# Mutating a minibinder against an AraC family regulator

A tyrosine on one of the target's helices marks this binding site, among serines, leucines and several arginines. The target is an AraC family transcriptional regulator from an Acidobacteriota bacterium, possibly just one domain of it, and the binder is an 85-residue miniprotein. All structures and effects described here are predictions from a model, and real binding may differ.

Target sequence: MPAQLMALPKKTVGVNARAFEYYRPLGRLKRYIDVNYSQEISLLHAARIAALERSYFSTFFRKKVGINFRDWLRQVRVAKAMELFEQQDCSISEVAFAVGFADLSTFERAFKKVTSMTPSQYKRSVLPEAGI

Starting binder: QLSASQLISMVEETADRFNLRAGRILLRLAGLSSEEEEEEEEEEEDEESLSPAVKAANPIYDGLVQRSDEFLATARAFILANVPQ

Computed backbone of the complex, before any changes:
């Protein structure tokens, strides 16, 4: 099987990425999230995308993927933020908004949890030095 | 004329709707879809905190979801093999 992790950030922690290949409801949800990660997405909304009852979806996702849906979505958003920092010189707050966080403090906590670095530290570590 | 991809989509959508409706009915009988709990349940639920009725219903619904996935894989293969383009 091809490693379908290329559509999601490679730095996901505690995630059984094969669950998205093996279980059709999760694969459908992942394809939706790949496009819509920056939107507001509730647990009920995600369950509807997966075509599962909400409470069952919550436990099913955690059991098969290894972390709950909210934590997984935060990891997806942080990984996308890392890509944006690597590609261009964007402000920290602009990136946080662009990937779907409602406020900067939540973004900074999630980013540090995933990367062990603050967004500022990460941005400096991946941008080229100004000198040529 | 319907294409193979259109037929597959129709079968998948039908199965998805059935699974969601069946799950809602089964778990409503177990009391899981209580209205007073839905607005406060953005946090992950621990499997051990589930009522005995929900714990009993989950494996039944789990079986339906698994059989539905197996059916869809088979139906998809059949449609692709038997419907031109």
């Amino acid at each position: 099987m091809p490693a379908q992790l290329m559509a999601l950030p490679k730095k996901t922690v505690g995630v059984n990425a094969r669950a998205f290949e093996y279980y059709r409801p999760l694969g459908r949800l992942k394809r939706y999230i790949d496009v819509n990660y920056s939107q507001e997405i509730s647990l009920l909304h995600a369950a509807r995308i997966a075509a599962l009852e909400r409470s069952y979806f919550s436990t099913f996702f955690r059991k098969k993927v290894g972390i709950n849906f909210r934590d997984w979505l935060r990891q997806v958003r942080v990984a996308k933020a890392m890509e944006l920092f690597e590609q261009q010189d964007c402000s920290i707050s602009e990136v946080a908004f662009a990937v779907g966080f409602a406020d900067l403090s939540t973004f900074e906590r999630a980013f540090k949890k995933v990367t062990s670095m603050t967004p500022s530290q990460y941005k400096r570590s991946v941008l080229p030095e100004a000198g040529i | 004329q319907l294409s193979a991809s259109q037929l597959i989509s129709m079968v998948e959508e039908t199965a998805d709707r059935f699974n969601l409706r069946a799950g809602r009915i089964l778990l409503r009988l177990a009391g899981l879809s209580s209205e007073e709990e839905e607005e406060e349940e953005e946090e992950e639920e621990d499997e051990e905190s589930l009522s005995p009725a929900v714990k009993a219903a989950n494996p039944i619904y789990d079986g339906l979801v698994q059989r539905s996935d197996e059916f869809l894989a088979t139906a998809r293969a059949f449609i692709l093999a038997n419907v031109p383009q």

Each design mutates the current lead, initially the starting binder, and is compared with it.

## D16N and Y61Q

What happens when D16N and Y61Q are made together? Predicted binding is weaker, and the pair is dropped. In the lead, binder Asp16 forms salt bridges with target Arg24 and Arg28, while binder Tyr61 lies against target Glu53 and Tyr56. The mutations remove a charge and a ring, but with no reliable pose for the variant, their effects cannot be separated.

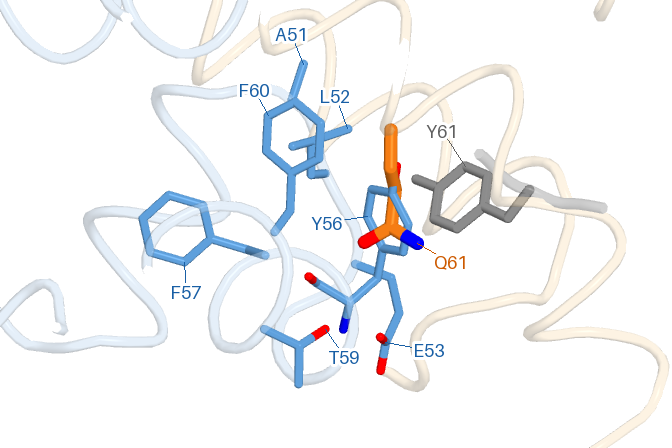
Y61Q laid onto the earlier design's pose near target Glu53 and Tyr56, with the old side chain gray, the new one orange and target residues blue. Here and below, any dashes link polar atoms that lie close in one sampled model; the text counts only contacts that most of the models share.

## L32F

How does L32F fare? Predicted binding is about the same, so leucine stays. This binder loop residue only grazes target Glu53 and Ser55. Phenylalanine rests against Ser55, but a ring beside a small polar residue apparently adds little.

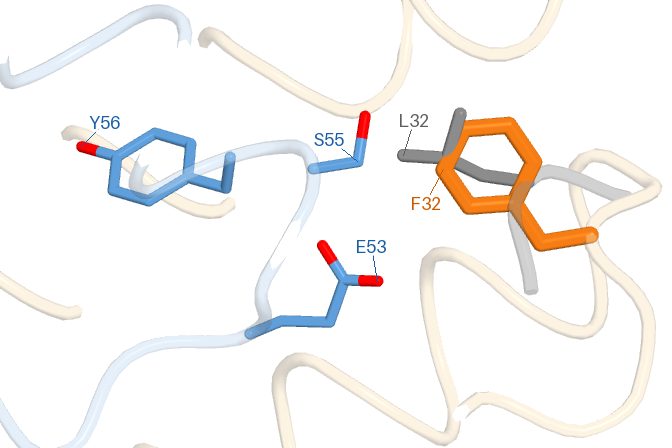
L32F beside target Glu53, Ser55 and Tyr56.

## R24Y

What does R24Y do? The score is essentially level, and the lead stands. Binder Arg24, in helix 1, touches target Glu53 but sits near the like charge of target Arg48. Tyrosine removes that repulsion and most of the contact, which may cancel out.

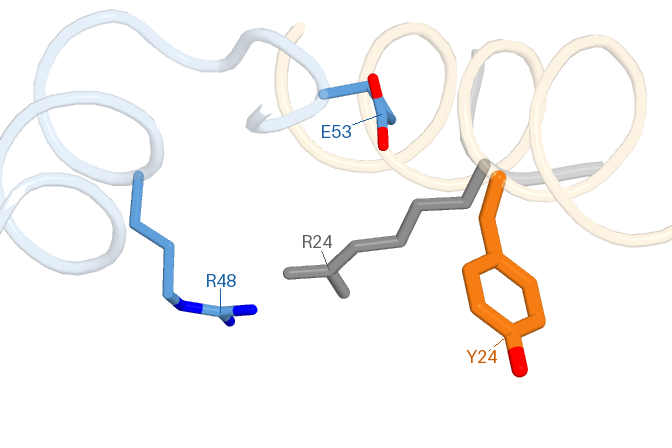
R24Y with target Arg48 and Glu53.

## Y61N

What follows from Y61N alone? The design is less likely to bind, by the model, and is set aside. Tyr61, in binder helix 3, hydrogen-bonds to the backbone of target Glu53 and packs against Tyr56. The variant cannot be placed confidently; a short amide probably supplies neither the reach nor the surface of tyrosine.

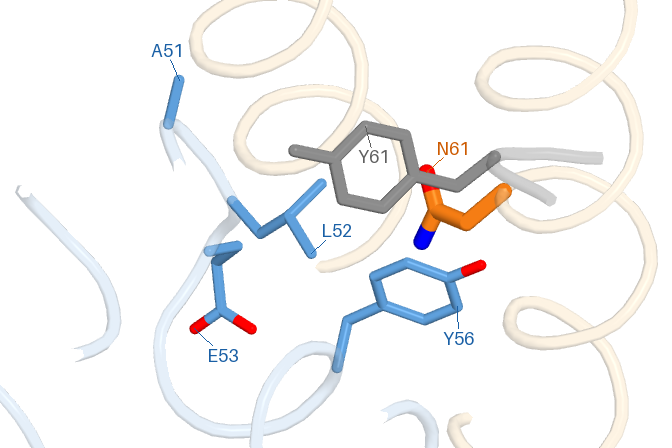
Y61N near target Leu52, Glu53 and Tyr56.

## D62P

How does the model respond to D62P? The modelled interaction gets weaker, so aspartate remains. Binder Asp62 touches and hydrogen-bonds to target Tyr56. Proline cannot make that side-chain bond and may also distort helix 3, though the pose is too uncertain to tell which matters.

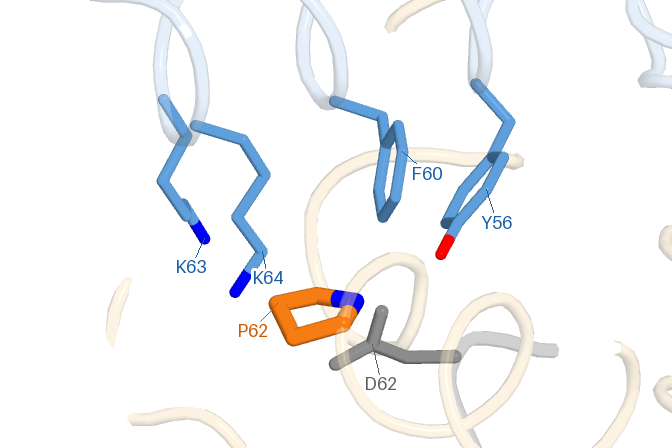
D62P laid onto the earlier design's pose near target Tyr56 and Phe60.

## E12D, D16E and D62R

What comes of combining E12D, D16E and D62R? The design is inferior by the score and is discarded. Binder Glu12 barely reaches target Arg24, whereas Asp16 and Asp62 hold salt bridges and a hydrogen bond, respectively. Lengthening the former or reversing the latter's charge could be responsible, but no dependable pose emerges.

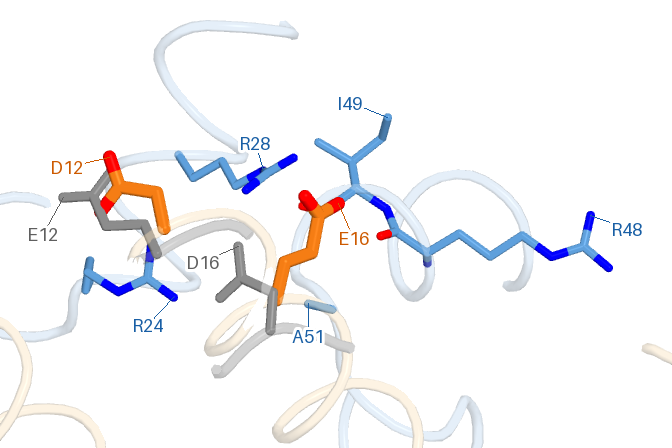
D16E and E12D laid onto the earlier design's pose near target Arg24, Arg28 and Ala51.

## L20V, E38D and E41G

Where do L20V, E38D and E41G leave the binder? Predicted binding hardly moves, and none is kept. In helix 1, Val20 still touches target Ala51 but loses Leu52. In helix 2, the Asp38 backbone gains a hydrogen bond to target Arg54, and Gly41 gives up a faint contact. Gains and losses may offset each other.

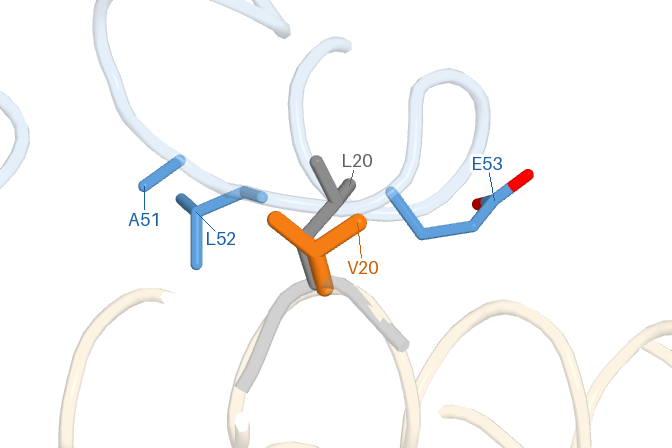
L20V beside target Ala51, Leu52 and Glu53.

## D69E

What is the effect of D69E? It is predicted to strengthen binding, and this design becomes the current lead. Binder Asp69, in helix 3, already forms a salt bridge with target Arg24. Glutamate keeps the bridge and also packs against the arginine, probably thanks to its extra methylene.

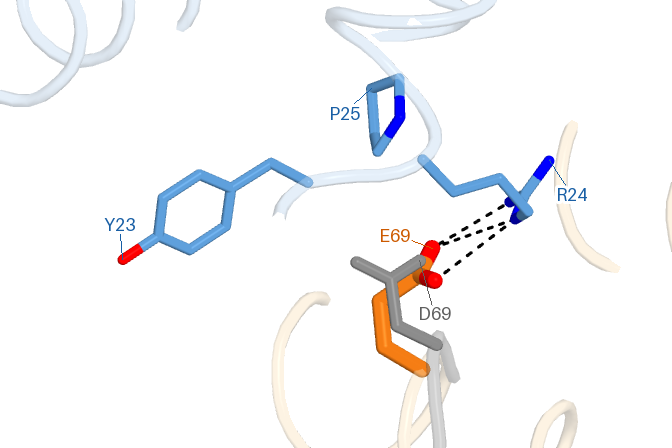
D69E near target Tyr23, Arg24 and Pro25.

## D16Q and E38Y

How do D16Q and E38Y perform together? Predicted binding is far weaker, and both are rejected. Glutamine removes the charge that binder Asp16 offers target Arg24 and Arg28, while tyrosine adds bulk where binder Glu38 meets target Leu44. Without a trustworthy pose, neither can be singled out.

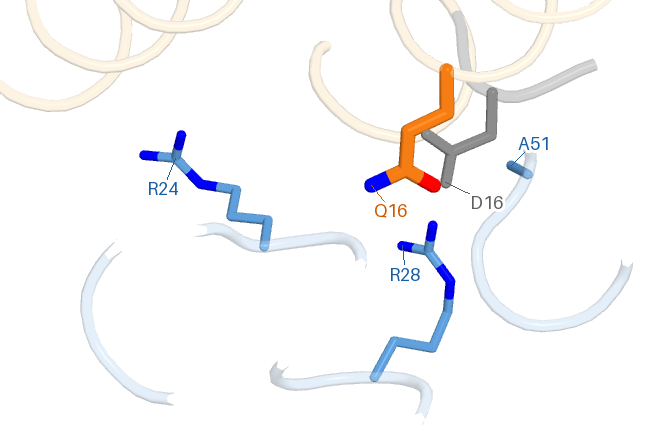
D16Q near target Arg24, Arg28 and Ala51.

## E38L and N58M

What about E38L with N58M? This design is superior by the score and takes over as the current lead. Binder Asn58, in helix 3, only brushes target Tyr56, whereas methionine lies against Ser55 and Tyr56, plausibly a good match of flexible nonpolar chain and ring. Binder Leu38 leaves target Leu44, which binder Glu39 now touches. Either mutation could account for the gain.

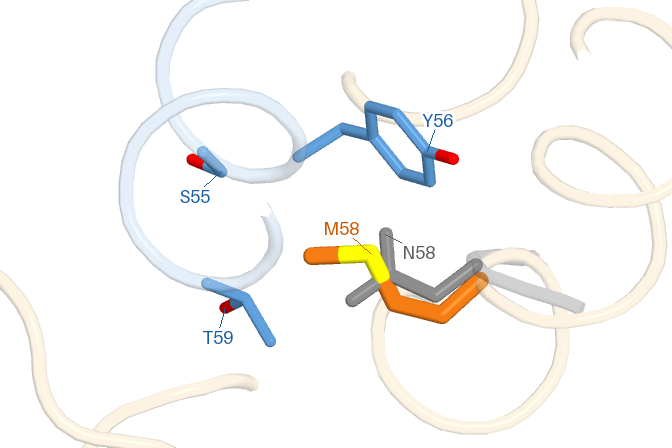
N58M with target Ser55, Tyr56 and Thr59.

## E45V

What does E45V change? The modelled interaction gets stronger, so valine joins the current lead. Glu45, in a binder loop, has a salt bridge to target Arg54 and a hydrogen bond to Ser55. Valine gives these up, packs against Ser55 and Ser58, and bonds to Ser58 through its backbone. A close fit may be worth more here than an exposed charge pair.

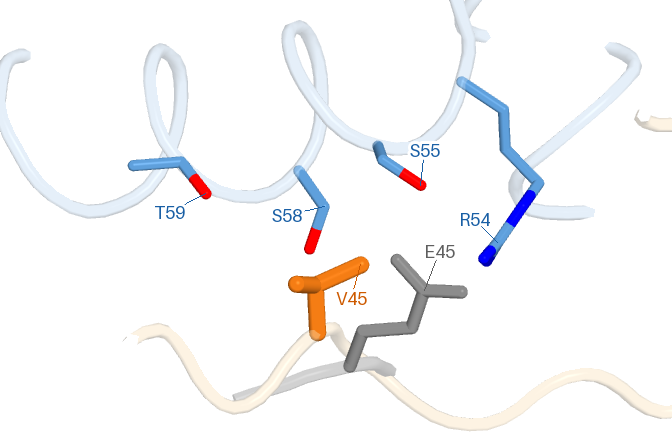
E45V among target Arg54, Ser55, Ser58 and Thr59.

## E42N and E43L

How do E42N and E43L compare? The design is about as likely to bind, by the model, and is not adopted. Both loop glutamates only skim the target. Binder Asn42 hydrogen-bonds to the backbone of target Leu43, and the backbone of binder Leu43 bonds to target Arg54. Contacts with target Glu53 and Ser55 disappear elsewhere, perhaps offsetting these.

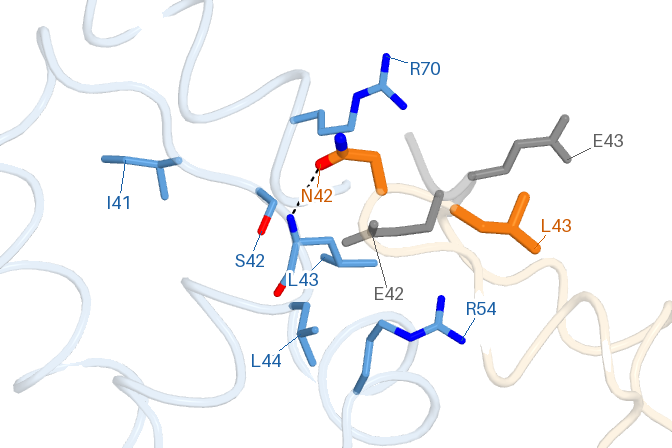
E42N and E43L near target Ser42, Leu43, Arg54 and Arg70.

## L27V

What results from L27V? It is predicted to weaken binding, so leucine is retained. Both side chains touch target Glu53 from binder helix 1, so the local contact does not explain the result. Valine is shorter and less suited to helices, and might shift the binder, whose Glu35 loses its hold on target Leu44 and Arg54.

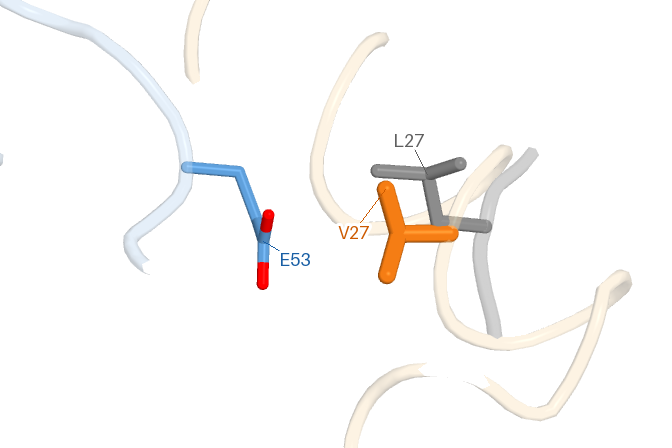
L27V beside target Glu53.

## D16W and L27K

What happens with D16W and L27K? The design is far inferior by the score and goes no further. A bulky ring replaces the binder acid paired with target Arg24, and a charge replaces the leucine against target Glu53. The model finds no convincing pose, and either mutation may contribute.

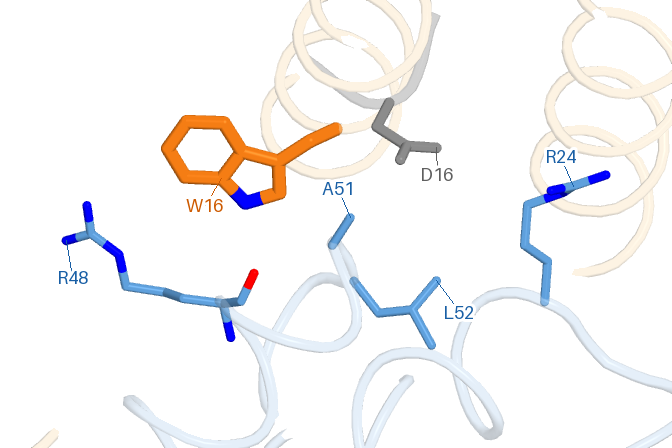
D16W near target Arg24, Arg48, Ala51 and Leu52.

## L20K

How does L20K turn out? Predicted binding is weaker, and the lead is unchanged. Binder Leu20 covers target Ala51, Leu52 and Glu53, while lysine reaches only Ala51. Since valine also lost Leu52 in a design that held level, charge on this largely nonpolar patch may be the problem.

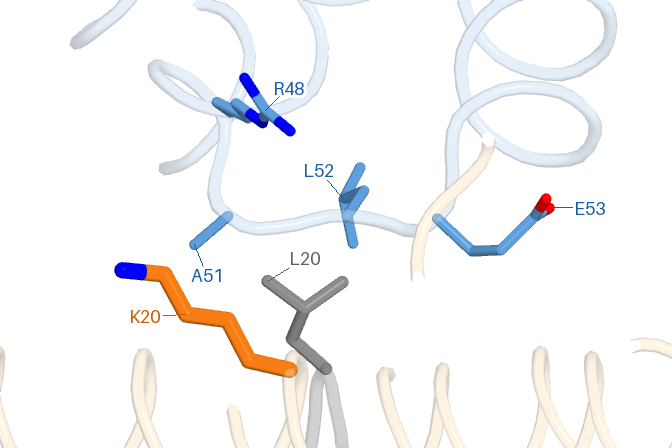
L20K near target Arg48, Ala51, Leu52 and Glu53.

## E40A, E42N and T74A

What do E40A, E42N and T74A do together? The design is more likely to bind, by the model, and becomes the current lead. Binder Asn42 replaces a glancing contact with a hydrogen bond to the backbone of target Leu43, and binder Glu39 gains bonds to target Ser42 and Leu44. Helical positions 40 and 74 make no lasting target contact before or after. E42N previously gave no gain alongside E43L, so the credit stays with the group.

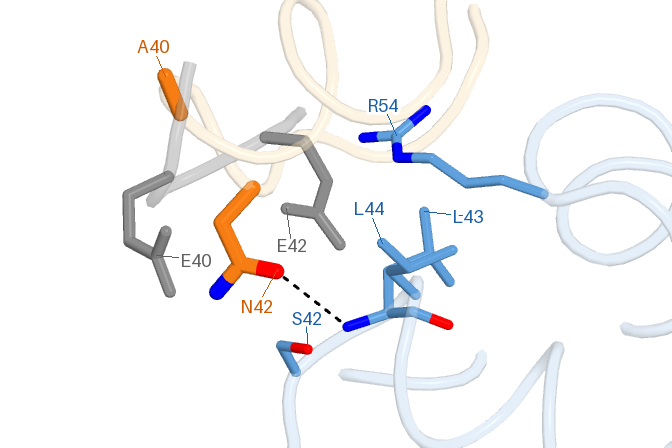
E42N and E40A near target Ser42, Leu43, Leu44 and Arg54.

## What this target wants from a binder

The best design carries E38L, E40A, E42N, E45V, N58M, D69E and T74A. It has a confidently modelled interface and is far superior to the start by the score.

Final binder: QLSASQLISMVEETADRFNLRAGRILLRLAGLSSEEELEAENEEVDEESLSPAVKAAMPIYDGLVQRSEEFLAAARAFILANVPQ

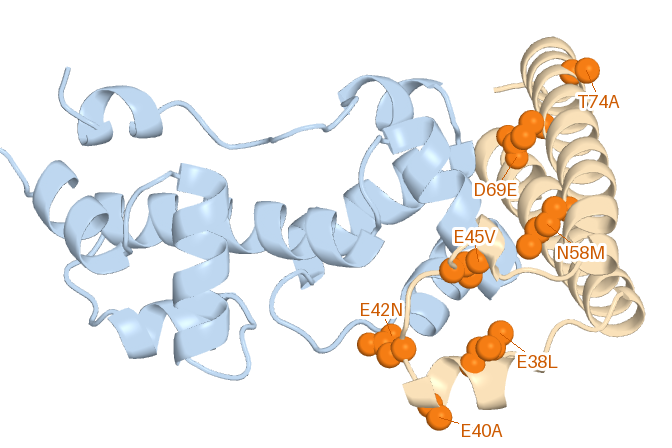
The final complex, with the target pale blue, the binder pale orange and side chains that differ from the start as orange spheres.

The predictions favor acids facing target Arg24 and Arg28: glutamate at binder position 69 and probably aspartate at 16, which is never mutated alone. Around target Tyr56, they favor binder Tyr61 and Asp62, with Met58 supported only as part of a pair. Along target Ala51 to Glu53, they favor nonpolar side chains, with leucine at binder positions 20 and 27. In the binder loop, they favor compact Val45 against target Ser55 and Ser58, and possibly Asn42 reaching the target backbone.

By the model, the things to avoid are a small amide at binder position 61, proline at 62, lysine at 20 and valine at 27. Replacing Asp16 also looks risky, since every design that does so has weaker predicted binding.